The surface we are covering belongs to the flagellar biosynthesis protein FlaG from an unclassified Thermofilum. It runs along the target's N-terminal helix and onto neighbouring strands and loops, where charged and nonpolar side chains mingle. Our binder is an 89-residue miniprotein that meets it with two helices.

Here is the target: MLAYIWIIGYQGTLTQQASAQQLQERIKIEAVGYSGTNLDVYIRNIGDIQVTIDAVYVINPDGSVNNYVSSLGATLTPGQMGTIQVSGVTLTAGNTYVVKVVTAKGTEATYTWTYRT

And here is the starting binder: SEREQRRQLMRLIEVAIRAIERDLRRDRRHLRDLRRRRRAARRSSRSHREILDAIIESTIQEIASNRRYRATLEAFLEQLRAIDAAENQ

This is the structural model for those sequences.
């Protein structure tokens, strides 16, 4: 009775999420690596459509921008991983940073990361 | 009708399952490539090995998440199929 109605409503929500994901850009920040001046950001296209990475921001604990790159035009096909380097980054061990990736269409992904030595 | 709505939902669930299976195929391919790179990186810097290990772990967790999601949808589809079969009797 109520189980059937619940199943239809819950399934409808889950099914719409999966169907919408087919039509959307989906990107994932896989990892970051810091060299003391540069932050390497590893990004994978986990979706079904090609994406173009436009910008990557490194955000300080206080919310200000540490540094960024933009106007990249870096294309990732479905399943492809690429690396974007943000240069001129000064990080303090023990602090937590947010890395934000933005596509040309405006899709965003964030990655929270604590820098440790 | 209720039958039409149910069958429409079944078709949408089947589409969703196929999408998740595409995601899983890409994730498994990525994991195989990462493991190959990891073996080839035995003598690379510690930081390079650590990055590969982090990406491998992240990919393993993504696969696990997608498998759970698929299993949930498969269970719902099975329930709907049982109802549909009972109504055809």
């Amino acid at each position: 009775m109520l189980a059937y109605i619940w199943i239809i409503g819950y399934q409808g929500t889950l099914t719409q999420q999966a169907s919408a994901q087919q039509l959307q850009e989906r990107i994932k920040i896989e990892a970051v690596g810091y060299s003391g001046t540069n932050l390497d950001v590893y990004i994978r296209n986990i979706g079904d459509i090609q994406v173009t990475i436009d910008a990557v921001y490194v955000i300080n604990p206080d919310g200000s921008v540490n540094n960024y790159v933009s106007s990249l035009g870096a294309t990732l096909t479905p399943g492809q991983m690429g690396t974007i380097q943000v240069s001129g980054v000064t990080l303090t061990a023990g602090n937590t940073y947010v890395v934000k990736v933005v596509t040309a269409k405006g899709t965003e992904a964030t990655y929270t990361w604590t820098y440790r030595t | 009708s209720e039958r039409e709505q149910r069958r429409q939902l079944m078709r949408l669930i089947e589409v969703a399952i196929r999408a998740i299976e595409r995601d899983l195929r890409r994730d498994r391919r990525h994991l195989r490539d990462l493991r190959r790179r990891r073996r080839a990186a035995r003598r690379s810097s510690r930081s390079h090995r650590e990055i590969l290990d982090a990406i491998i772990e992240s990919t393993i967790q993504e696969i696990a998440s997608n498998r759970r999601y698929r299993a949930t949808l498969e269970a719902f589809l099975e329930q709907l199929r049982a109802i549909d079969a009972a109504e055809n009797q």

Nobody has measured binding here; every structure and outcome comes from a computational prediction. Replacements are always in the binder, and we compare each design with the reference, the best one so far.

## Design 1

When Ile51→Val and Phe76→Trp are introduced, the predicted complex is about as tight as before, so we keep the starting reference. Both sit on the binder's second helix. The shorter valine holds target Tyr42 but loses Gly33, while tryptophan keeps target Tyr10 and trades Trp6, Gln11 and Leu14 for Ile7.

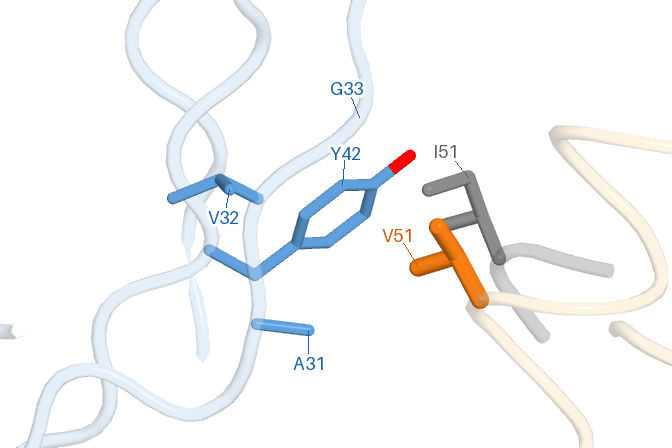
Ile51→Val, with the old side chain gray, the new one orange, and target residues including Gly33 and Tyr42 blue. Each close-up shows one of several predicted models, with close polar atoms joined by dashes; a bond that most other predictions lack is treated as absent in the text.

## Design 2

By the model's reckoning, the variant with Arg26→Phe and Tyr69→Phe binds far more weakly than the reference. On the binder's first helix, Arg26 gives up a salt bridge to target Asp48 and a hydrogen bond to the Gly47 backbone. Position 69, without its hydroxyl, loses a bond to the target's Leu14 backbone, and the binder shifts. Either polar loss could matter.

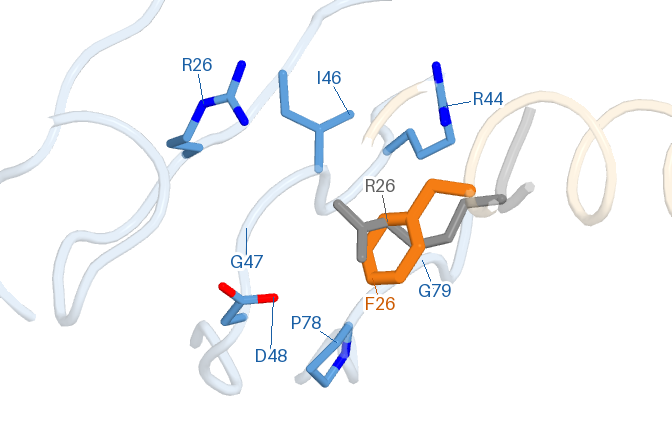
Arg26→Phe, with target Gly47, Asp48, Pro78 and Gly79.

## Design 3

Given Arg26→Lys and Phe76→Met, the model expects diminished binding. Lysine keeps the bridge to target Asp48 and bonds to that loop's backbone, but loses Pro78, hinting that charge alone is insufficient. Methionine, however, also leaves target Gln11 and Leu14, so we cannot separate the effects.

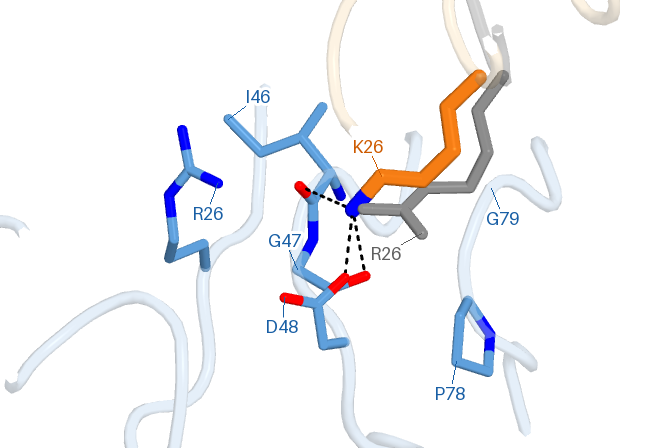
Arg26→Lys, with target Ile46, Gly47, Asp48 and Pro78.

## Design 4

When His30→Arg, Tyr69→Pro and Leu73→Glu are introduced, the modelled complex is far weaker. Arginine pairs with target Glu30 but lies near the positive Arg44. Positions 69 and 73 both let go of the target helix. Proline tends to disrupt helices, and glutamate is a poor partner for target Leu14, so there are several suspects.

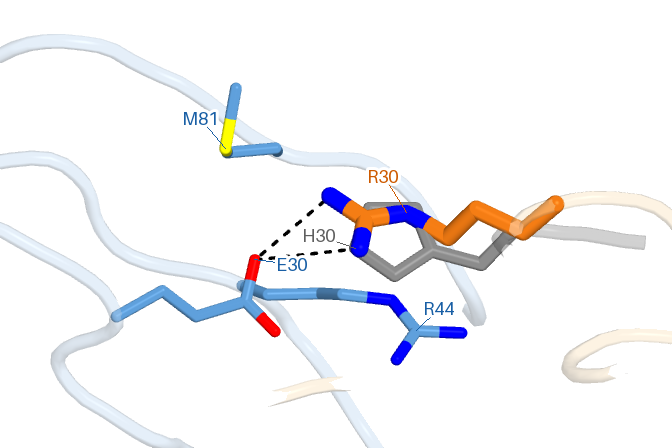
His30→Arg, with target Glu30, Arg44 and Met81.

## Design 5

The model rates the variant with Ile55→Ala, Leu73→Ile and Gln79→Asp a far weaker binder. It cannot place the binder reliably, so we have no new contacts to read. In the reference, Ile55 nestles among target Glu30, Ala31, Tyr42 and Met81, a space alanine may be too small to fill.

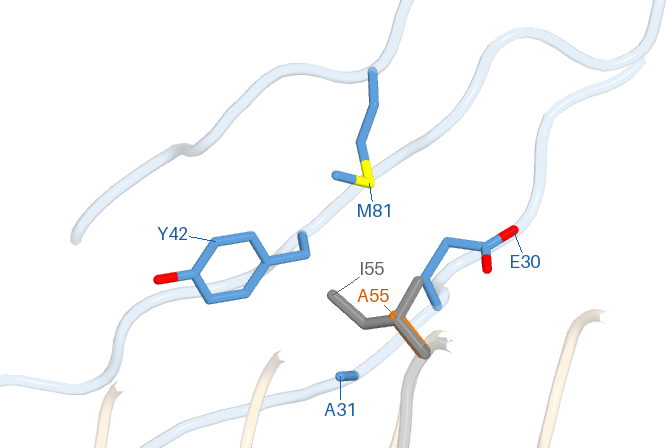
Ile55→Ala, with target Glu30, Ala31, Tyr42 and Met81.

## Design 6

Given Leu12→Gln and Val15→Glu, the model expects improved binding, and this becomes our reference. Position 12 only grazes target Thr15, before and after, and position 15 loses a backbone hydrogen bond with target Gln22. Binder Arg26 gains one with target Arg44, but the contacts offer no clear explanation.

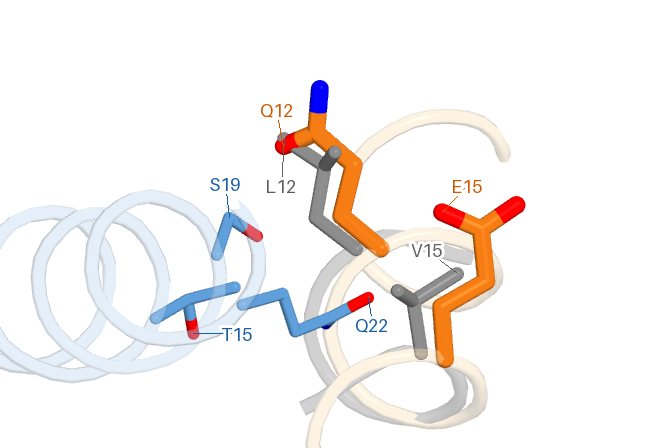
Leu12→Gln and Val15→Glu, with target Thr15, Ser19 and Gln22.

## Design 7

When Arg6→Trp, Arg26→Leu and Leu73→Met are introduced, the predicted complex is far weaker. Tryptophan finds target Tyr4, and methionine settles against Leu14. But leucine cannot reproduce arginine's bonds to target Gly47 and Asp48, a loss that plausibly outweighs the added nonpolar contact.

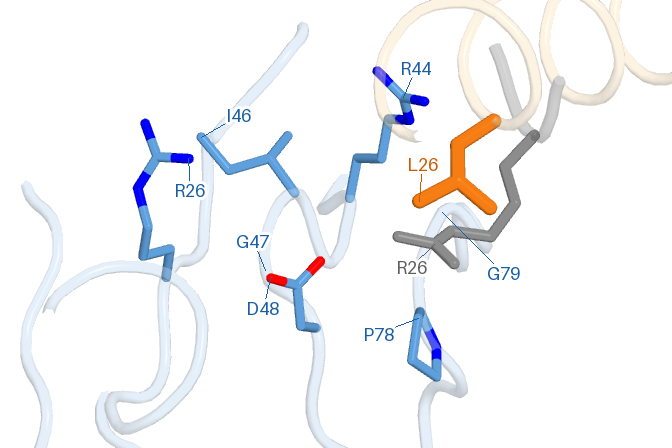
Arg26→Leu, with target Arg44, Gly47, Asp48 and Pro78.

## Design 8

By the model's reckoning, Asp23→Arg with Tyr69→Gln makes a stronger binder, and we carry both forward. Aspartate pairs with the target's Arg26 but sits near its negative Asp48. Arginine reverses that arrangement, bridging to Asp48 while lying near the target's positive Arg26.

Both new side chains hydrogen-bond to target Gln21, with position 69 leaving Leu14 and Ala18. This polar network may explain the gain, though neither replacement can claim it alone.

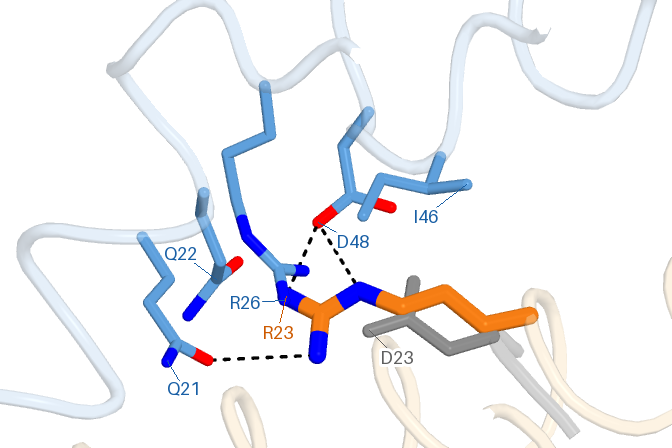
Asp23→Arg, with target Gln21, Arg26 and Asp48.

## Design 9

Given Gln5→Met and Ala19→Ser, expected binding is essentially unaltered, and the reference stands. Position 5 makes no lasting contact either way. Serine stays against target Gln22 and adds a hydrogen bond to Asp48, so an extra bond need not bring a benefit.

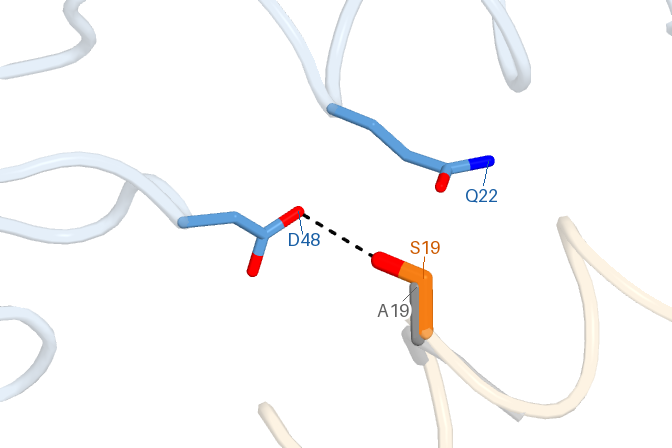
Ala19→Ser, with target Gln22 and Asp48.

## Design 10

With Ile51→Gly and Gln61→Asp, the computed complex is weaker. Glycine has no side chain to rest against target Gly33 and Tyr42, and may also loosen the binder's helix. Position 61 loses only a glancing contact with target Lys28, making glycine the likelier cause.

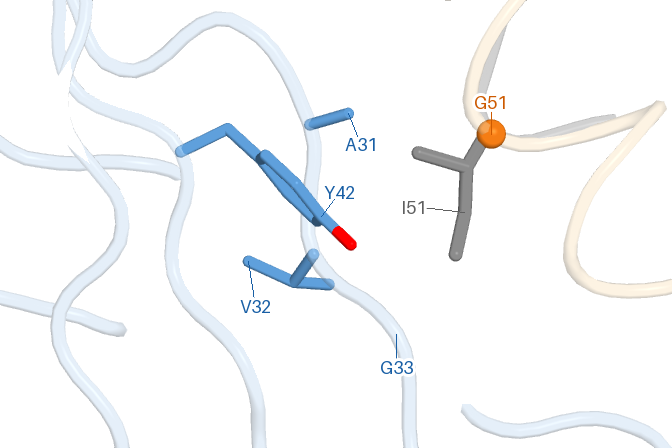
Ile51→Gly, with target Ala31, Gly33 and Tyr42.

## Design 11

The model judges the variant with Ile13→His and Arg23→Leu a weaker binder than the reference. Histidine loses isoleucine's contact with target Thr15. Leucine, uncharged and nonpolar, forfeits the bridge to target Asp48 and the bond to Gln21, which fits the idea that arginine's polar tip is useful here.

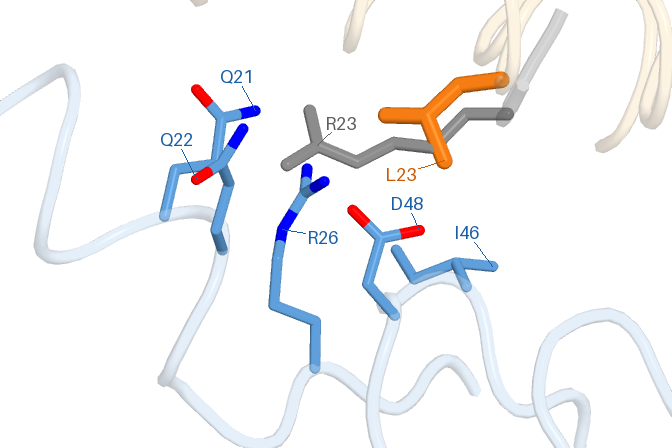
Arg23→Leu, with target Gln21, Arg26, Ile46 and Asp48.

## Design 12

Given Ile13→Thr, His30→Asn and Glu62→Thr, the model expects improved binding, and all three enter the reference. Thr13 turns a packing contact with target Thr15 into a hydrogen bond. Asn30 leaves target Arg44 and Met81 to bond with the Gly79 backbone. Thr62 exchanges salt bridges to target Arg26 and Lys28 for a hydrogen bond to Lys28.

Meanwhile, binder Arg26 loses its bridge to target Asp48 but gains the Ile46 backbone and contact with Gly79. As a set, these compact polar side chains seem to suit the surface.

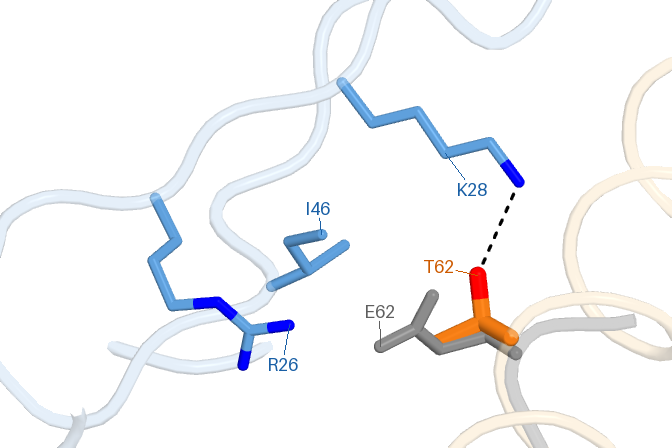
Glu62→Thr, with target Arg26, Lys28 and Ile46.

## Design 13

When Asn30→His and Gln61→Glu are introduced, predicted binding hardly changes, and we keep neither. Histidine returns to target Arg44 and Met81, giving up the Gly79 bond, while glutamate bridges to target Lys28. The two may offset each other, or both may matter little.

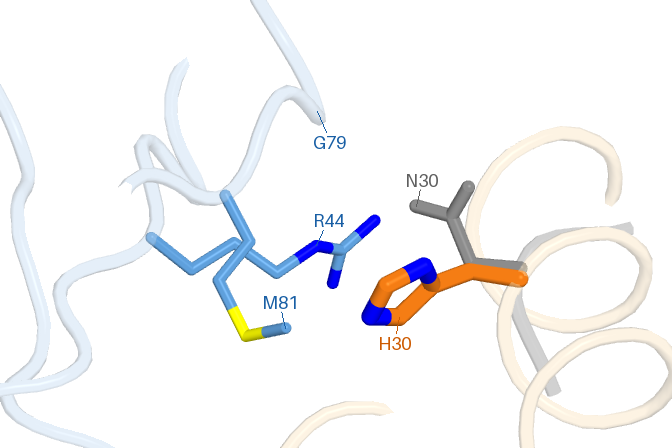
Asn30→His, with target Arg44, Gly79 and Met81.

## Design 14

By the model's reckoning, the variant with Leu9→Ala and Ala19→Arg binds about as well as the reference, which stays. Alanine no longer reaches target Gly12 and Thr15. Arginine keeps target Gln22 and adds a hydrogen bond to Ser19, perhaps compensating farther along the same helix.

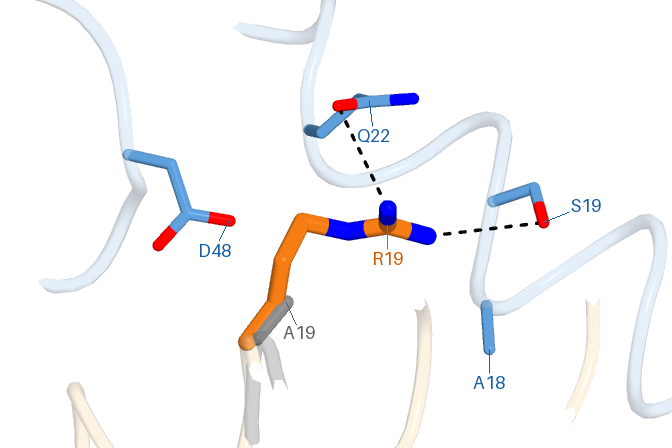
Ala19→Arg, with target Ser19 and Gln22.

## Design 15

Given Arg6→Leu and Arg37→Phe, the model expects much the same binding, so neither is adopted. Position 6 goes from brushing target Tyr4 to brushing Ile8, and position 37 has no stable partner in either form. Hydrophobic side chains apparently add little at these margins.

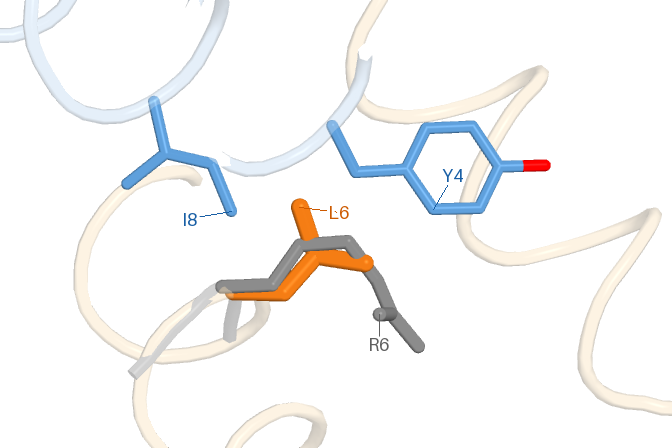
Arg6→Leu, with target Tyr4 and Ile8.

## Design 16

When Arg23→Ile and Ile55→Tyr are introduced, the modelled complex is far weaker. Isoleucine still touches target Asp48 but loses the salt bridge and the bond to Gln21. Tyrosine keeps the same neighbours, yet binder Ser58 and Thr62 each lose a hydrogen bond with target Lys28, so its bulk may disturb the second helix's seating.

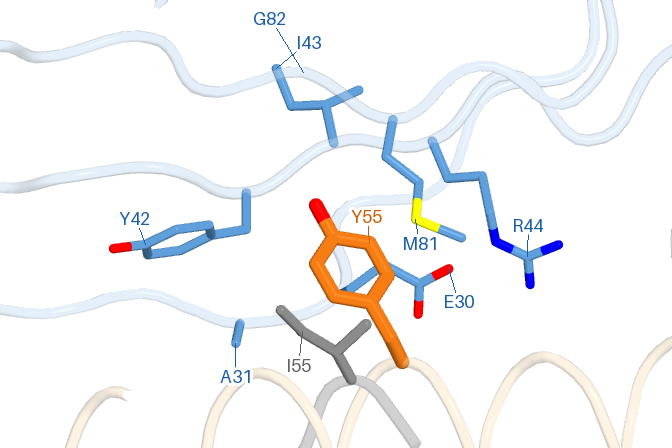
Ile55→Tyr, with target Glu30, Tyr42 and Met81.

## Design 17

The model rates the variant with Ala16→Pro and Ala54→Arg about as good a binder as the reference, which we retain. Proline rests more fully against target Ala18, perhaps offsetting its usual cost to a helix. Arginine merely skims target Glu30 and Ala31, as alanine does, along with Tyr111 and Trp113.

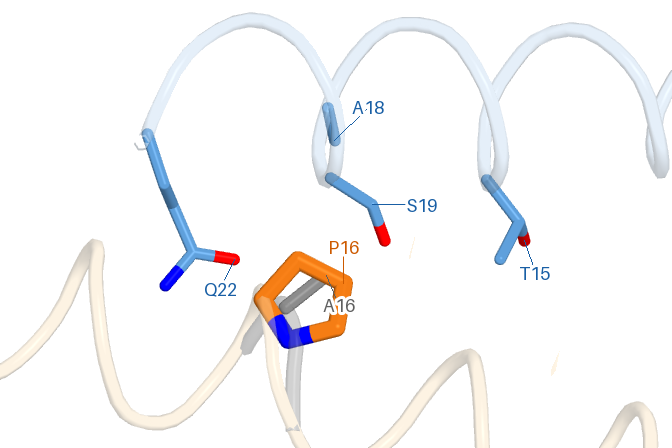
Ala16→Pro, with target Thr15, Ala18, Ser19 and Gln22.

## What the target wants

The best overall is design 12, predicted to bind far better than the start. It carries Leu12→Gln, Ile13→Thr, Val15→Glu, Asp23→Arg, His30→Asn, Glu62→Thr and Tyr69→Gln.

Here is its sequence: SEREQRRQLMRQTEEAIRAIERRLRRDRRNLRDLRRRRRAARRSSRSHREILDAIIESTIQTIASNRRQRATLEAFLEQLRAIDAAENQ

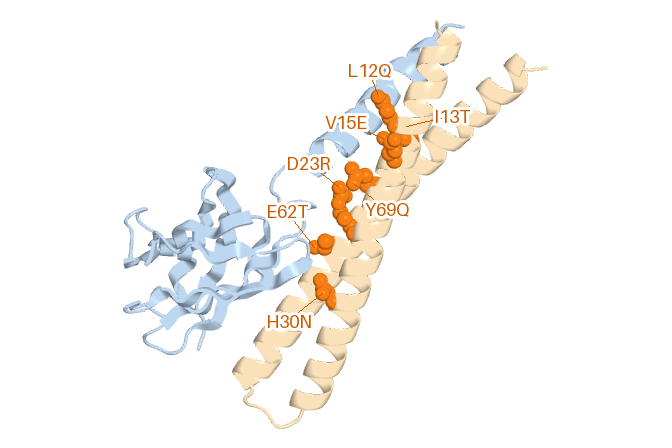
The final complex, with the target pale blue, the binder pale orange, and side chains that differ from the start as orange spheres.

Because replacements always come in groups, our lessons about single positions are inferences. On the binder's first helix, the predictions favor arginine at 23, reaching target Gln21 and Asp48, and arginine at 26, bonding to the target's Ile46 and Gly47 backbone beside Pro78. On the second, they favor isoleucines at 51 and 55 around target Tyr42, with valine apparently tolerated at 51.

Around these, the favored design uses small hydrogen-bonding side chains: Thr13 for target Thr15, Asn30 for target Gly79, and Ser58 and Thr62 for target Lys28. The binder's nonpolar Leu73, Phe76 and Ile83 cover the target helix.

The predictions argue against hydrophobic residues at binder positions 23 and 26, glycine at 51, and much smaller or larger side chains at 55. They also cast doubt on lysine at 26, proline at 69 and glutamate at 73, and show little reward for adding hydrophobic groups where the target is scarcely within reach.